# Engineering an antibody Fv against a Haladaptatus DUF7344 protein

The antibody covered a highly charged surface of a DUF7344 domain-containing protein from Haladaptatus: a helical stretch with a histidine amid acidic and basic side chains, and the mostly acidic strands and loop beside it.

Target sequence: MSSDSTDLPRTGTNSIGSDDLDTLMELLADHRRRYALYYLRKQESEVEIDELASRIAEWDSDDRERILTELRHKHLPKMEEVGIIERDGDEVRREDTNDPIDRYLDIAGEVEKLP

Starting Fv: VH: EVQLVQSGPELKKPGASVKVSCKASGYTFTKYFINWVRQAPGQGLEWMGWIDTKKGKPTYADDFKGRFVFSLDTSVSTAYLQISSLKAEDTAVYYCERENGGGNWGQGTLVTVSS VL: DIQVTQSPSSLSASVGDRVTITCITSTDVSDLINWYQQKPGKVPKLLISGADDLQPGVPSRFSGSGSGTDFTLTISSLQPEDVATYYCLQLSSDISTFGQGTKVEIK

In silico complex, binder last:
């Protein structure tokens, strides 16, 4: 209980600490993972992976099919492992967490000039 | 603990059919696709395709379009591989594997086709 | 389907040797390559995902590298328990493809 922090991300029931922040920063170090989170945080329901790839392609210079395969096999597994998303077949949603990930995304989005 | 338990070995004659089962436990079955992989005796691994466990939609590699059919029974968390019009060259071990590659393989099912 | 070519098809090396296995794809697959180990009589085991992400519990002597079309699995110091066949798998499309495999033996 003693390591909880309202200013830092909190994955599941784990205490907030430097390891949790390191994990979040590693996750955010990839622009397609950031783009996915920019979109997903605005959604109230599950999103098809196919739709997510299309939305990310609006912000990226690579083709949609490459983004789709990267999401499926690289990004979504990493994001699910840390508990930031939940996957249901070919749908995905942002996990409802009480952490400041949105603060980091707000800053990153402002710097990248994305929503 | 995630487990994939496959049905036992099969001895069949050419022209017959076989149905291999893959029963999943330790997770929500519809969350992840199931891959099927073939390995003929003394040969390498061949990716056969996958099935969307939520929608029941299969995807097959080119060499496996036709006599190979993936199906599901979600009420018992089980994926099936059916092979019709068996040929001697279908003799192989058939594996199921949970999508996301986390090392969750079934134990394999040996199908032997001989006259 | 994307073609995947491994080399060599087999190799024999001494304990302690550095072993390098290569995997070349017919098209750019970004870093969407997995490496699997299959010991005799066993089911395949995932060693490395995403070209260079070592799986939990896999010894640090295993490493992966590459991007695009050329990929390498390296065993920095071969051990007796590393006798196995190694496979790469491309995941760049709806249809995945294994390489032919590389059989590694001890001299």

Binder residues carry H: (heavy chain) or L: (light chain), target residues have no prefix, and numbering is sequential along each chain. Every structure and effect was computed by a predictive model, without laboratory measurement.

## Variant 1: L:S30->G and L:A51->G

Predicted binding improved after L:S30->G and L:A51->G were made in the starting Fv. In CDR-L1, glycine gave up the serine's hydrogen bond to E70 and only grazed R66, while L:51 in CDR-L2 had no stable contact before or after. Elsewhere, H:F33 met R72, L:S93 hydrogen-bonded to E65, and the backbone hydrogen bond of L:S92 moved from T69 to H73. Added flexibility may have let the loops resettle. This variant became the working design.

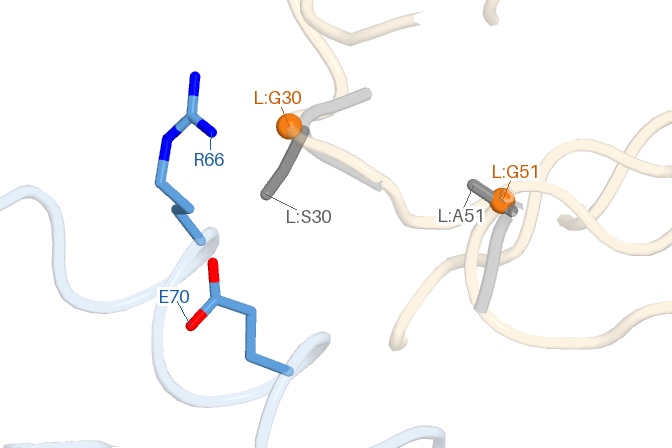
L:S30->G and L:A51->G, with old side chains in gray, new in orange, and target residues R66 and E70 in blue. Throughout, dashed lines are the polar contacts of just the one model drawn; the discussion ignores those that don't recur across predictions.

## Variant 2: H:E99->N and L:D31->Y

With the working design as the baseline, H:E99->N and L:D31->Y sharply lowered predicted affinity and were discarded. H:E99 in CDR-H3 had formed salt bridges with R72 and R87, and L:D31 in CDR-L1 with K74. The new complex could not be modelled reliably, perhaps because these charge pairs were removed.

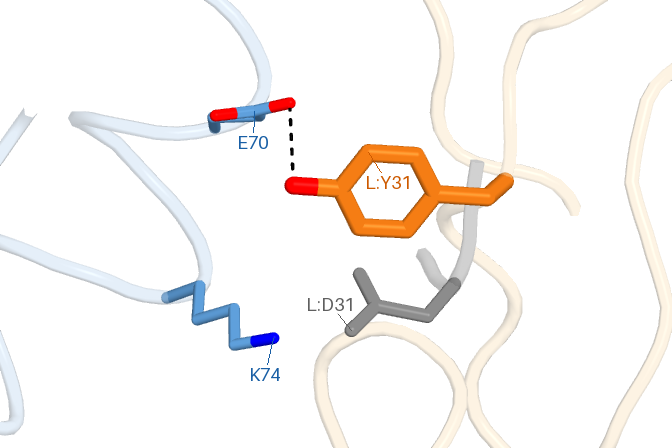
L:D31->Y with target residues E70 and K74.

## Variant 3: L:S92->N and L:S93->T

Grafting L:S92->N and L:S93->T onto the working design loosened its predicted grip, so neither was kept. In CDR-L3, L:N92 preserved the backbone hydrogen bond to H73. L:T93 still lay against L68 and T69 but lost the serine's hydrogen bonds to E65 and T69, possibly because its extra methyl group disturbed their geometry.

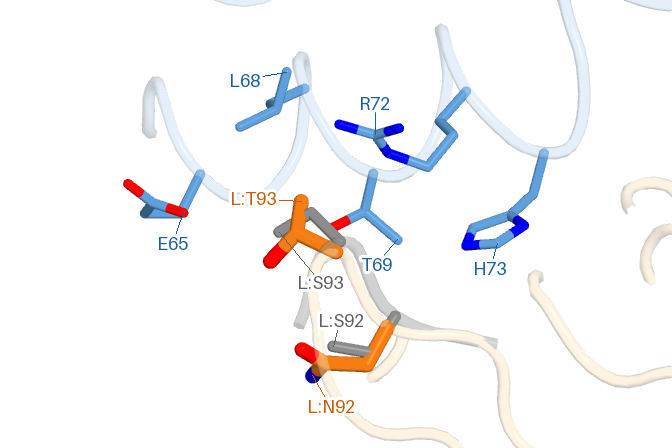
L:S92->N and L:S93->T with target residues E65, L68, T69 and H73.

## Variant 4: H:K31->N and L:S92->E

Modelled binding deteriorated greatly after H:K31->N and L:S92->E, and the pair was dropped. The Fv's placement became uncertain. In CDR-H1, neutral asparagine could not reproduce the lysine's salt bridge to E86, while glutamate added charge where L:S92 had made a backbone hydrogen bond to H73. Either could have contributed.

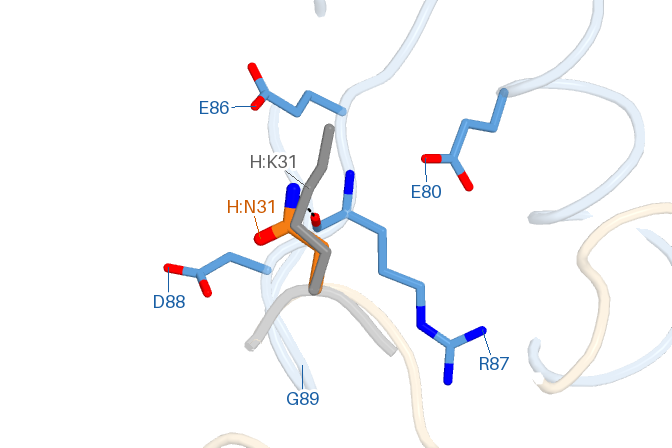
H:K31->N with target residues E80, E86, R87 and G89.

## Variant 5: H:W50->R and L:L91->P

Relative to the working design, H:W50->R and L:L91->P reduced computed affinity and were set aside. The CDR-H2 tryptophan had rested against R72 and H73, whereas arginine merely brushed H73 and may have been repelled by R72. Proline in CDR-L3 maintained the leucine's contact with H73. Although H:N100 gained a hydrogen bond to H73, CDR-H1 lost contacts with R72, E80 and G89.

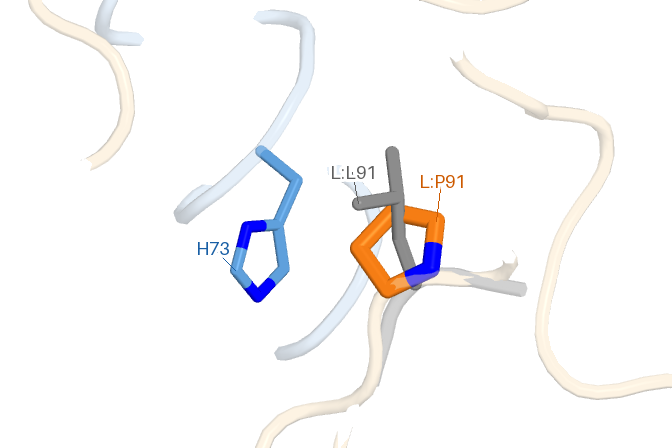
L:L91->P with target residue H73.

## Variant 6: L:D28->N and L:L91->I

Adding L:D28->N and L:L91->I greatly weakened the predicted grip, and the working design stood. No dependable binding arrangement emerged. In CDR-L1, the amide removed the charge that had paired with R66, while isoleucine, branching closer to the backbone than leucine, may have fitted H73 poorly.

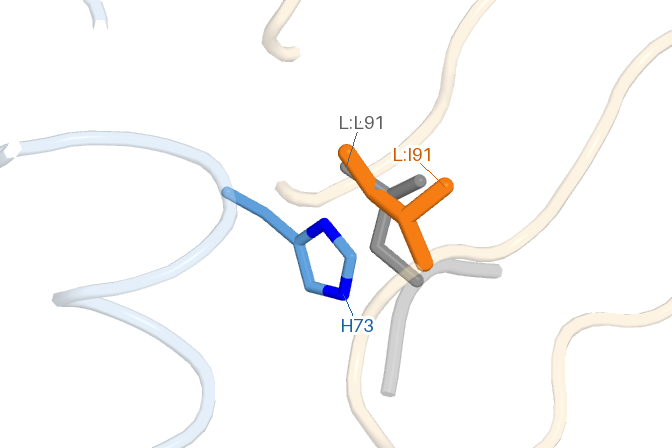
L:L91->I with target residue H73.

## Variant 7: H:T30->S and L:S93->Y

Expected binding declined after H:T30->S and L:S93->Y, so both were left behind. H:S30 in CDR-H1 kept the backbone hydrogen bond to G89 and also bonded to D88. L:Y93 leaned on E65 and T69 without the serine's hydrogen bonds. The H:E99 bridge to R72 and the L:S92 bond to H73 also disappeared, suggesting a wider shift, perhaps to accommodate the ring.

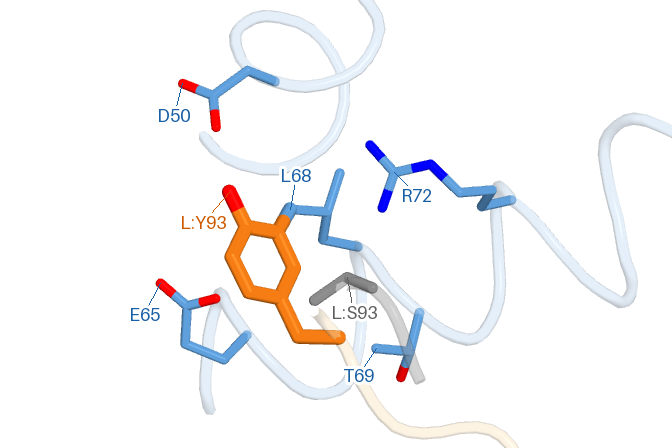
L:S93->Y with target residues E65, L68, T69 and R72.

## Variant 8: H:E99->R and H:N100->S

Against the working design, H:E99->R and H:N100->S cut predicted affinity steeply and were rejected. The model found no convincing placement. Reversing the charge that faced R72 and R87 probably caused repulsion, and the shorter serine may have missed the asparagine's contacts with P77 and the R72 backbone.

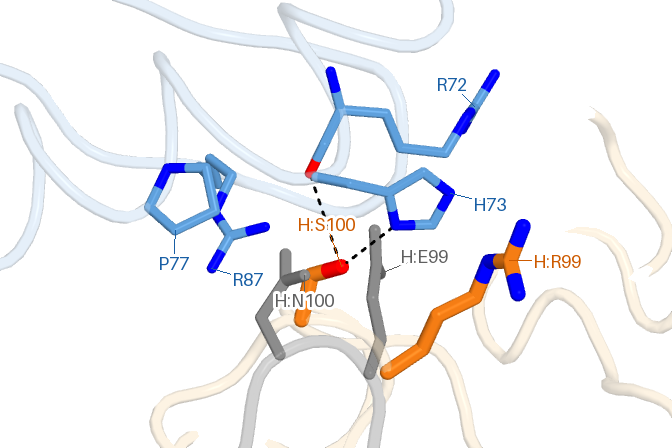
H:E99->R and H:N100->S with target residues R72, H73, P77 and R87.

## Variant 9: H:T30->R and L:L91->V

Introducing H:T30->R and L:L91->V loosened the modelled grip severely, and neither was retained. H:T30 had bonded to G89 through its backbone, and L:L91 had pressed against H73. Valine might have been too short, but without a trustworthy new structure, the contacts did not explain the loss.

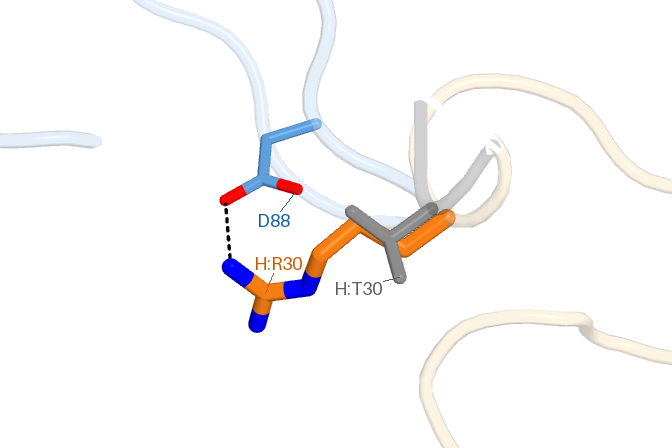
H:T30->R with target residue D88.

## Variant 10: H:K31->N and H:E99->Y

Predicted binding deteriorated markedly after H:K31->N and H:E99->Y, which were also dropped. The binding geometry was unresolved. The mutations removed the charges that had paired H:K31 with E86 and H:E99 with R72 and R87, again suggesting that these salt bridges anchored the heavy chain.

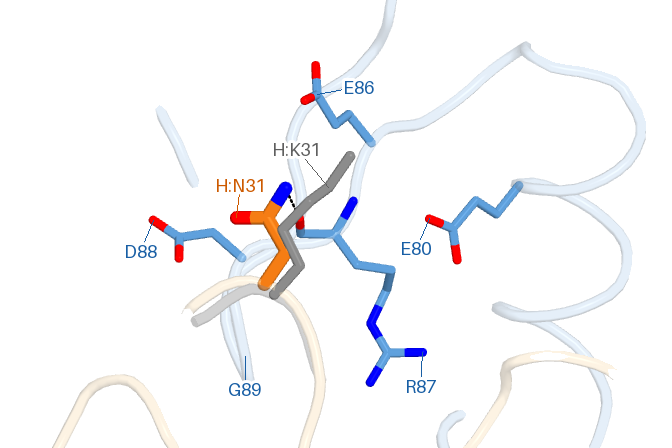
H:K31->N with target residues E86, R87, D88 and G89.

## Variant 11: H:Y32->L and L:L91->F

Compared with the working design, H:Y32->L and L:L91->F gave far lower computed affinity and were not adopted. No reliable complex was obtained. In CDR-H1, leucine lacked the tyrosine hydroxyl available to E80 and the ring that had lain against E80 and R87. Phenylalanine may also have crowded H73.

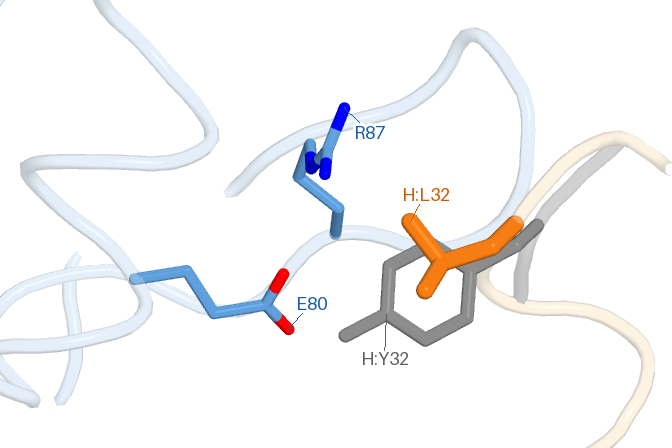
H:Y32->L with target residues E80 and R87.

## Variant 12: L:S92->Y and L:S93->Q

Grafting on L:S92->Y and L:S93->Q greatly loosened the expected grip, so the serines stayed. They had hydrogen-bonded CDR-L3 to E65, T69 and H73. Larger side chains plausibly prevented that close approach, although the new structure was too uncertain to show it.

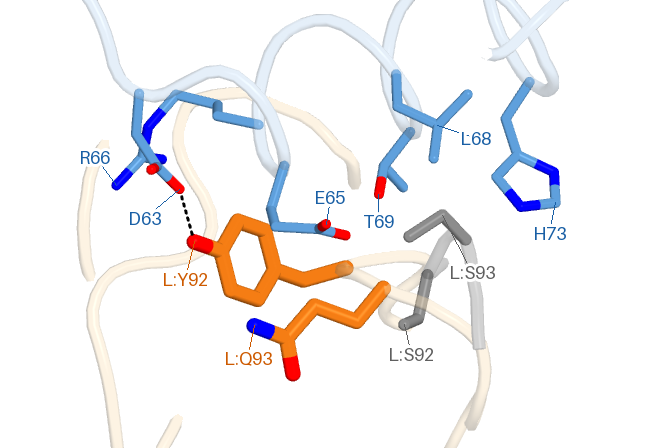
L:S92->Y and L:S93->Q with target residues E65, L68, T69 and H73.

## Variant 13: H:F33->Y and H:G102->K

Predicted binding improved after H:F33->Y and H:G102->K. The CDR-H1 ring left G89 but stayed against R72 and D90, and the tyrosine added a hydrogen bond to D90. In CDR-H3, where glycine had made no lasting contact, lysine just reached E81. Both changes plausibly suited their acidic neighbours, although H:K55 lost its salt bridge to E48 and L:S93 its packing against T69. This variant became the working design.

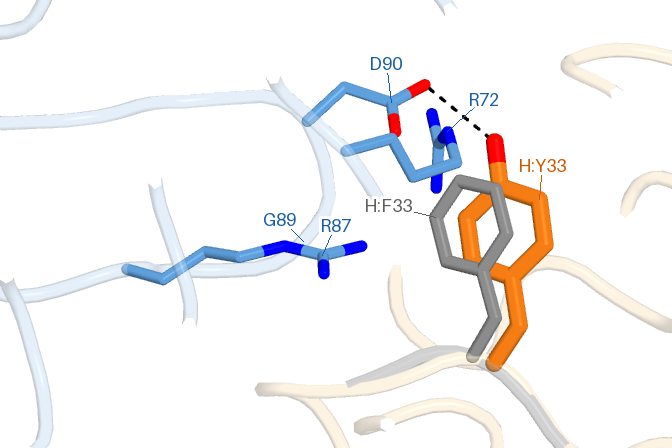
H:F33->Y with target residues R72, R87, G89 and D90.

## Variant 14: H:T30->S and H:Y32->R

With the updated working design as the baseline, H:T30->S and H:Y32->R lowered predicted affinity and were discarded. H:S30 preserved the backbone bond to G89. H:R32 replaced the tyrosine's hydrogen bond to E80 with a salt bridge, but also sat against positively charged R87. Repulsion there may have outweighed both that bridge and the new contacts of H:K31 with D88 and H:N100 with P77.

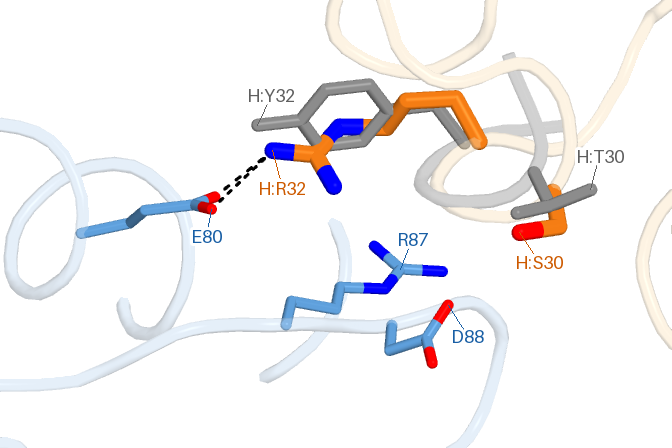
H:T30->S and H:Y32->R with target residues E80, R87 and D88.

## Variant 15: L:V29->P and L:L32->V

Adding L:V29->P and L:L32->V tightened the predicted grip, and both were kept. L:P29 lightly touched T69, where valine had made no persistent contact. The smaller L:V32 retained T69 and E70 and also met H73. Proline's rigidity and the reduced bulk may have reseated CDR-L1. The contacts explained the gain only partly, since L:D31 lost its bridge to K74, L:S93 its backbone bond to T69, and H:K54 its packing against D88.

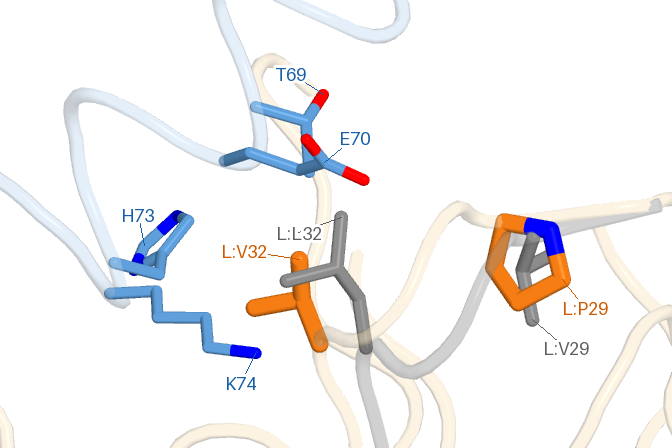
L:V29->P and L:L32->V with target residues T69, E70, H73 and K74.

## The resulting design

Variant 15 was the best overall, with far better predicted binding than the start and a confidently modelled interface. It carried H:F33->Y, H:G102->K, L:V29->P, L:S30->G, L:L32->V and L:A51->G.

Final Fv: VH: EVQLVQSGPELKKPGASVKVSCKASGYTFTKYYINWVRQAPGQGLEWMGWIDTKKGKPTYADDFKGRFVFSLDTSVSTAYLQISSLKAEDTAVYYCERENGKGNWGQGTLVTVSS VL: DIQVTQSPSSLSASVGDRVTITCITSTDPGDVINWYQQKPGKVPKLLISGGDDLQPGVPSRFSGSGSGTDFTLTISSLQPEDVATYYCLQLSSDISTFGQGTKVEIK

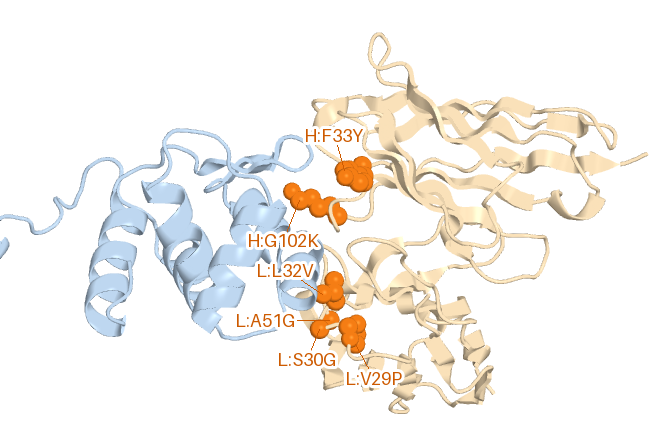
The final complex, with the target in pale blue, the binder in pale orange, and side chains that differ from the start as orange spheres.

## What the target wanted

Because mutations came in pairs, individual preferences remained inferences. The predictions favored complementary charges: acidic H:E99 against R72 and R87, L:D28 against R66, and basic H:K31 and H:K102 bridging to E86 and E81 respectively. H:K54 (to D88 and E91) and L:D53 (to K78) followed this pattern but were never varied.

They also favored hydrogen-bonding aromatics at H:Y32 and H:Y33, facing E80 and D90, and a hydrophobic surround for H73 made of H:W50, L:V32 and L:L91. Small serines at L:92 and L:93 appeared to suit the helical surface.

The changes to avoid were those that accompanied predicted losses: removing the charge of H:E99, H:K31 or L:D28, replacing L:L91, enlarging the CDR-L3 serines, and placing arginine beside R72 or R87.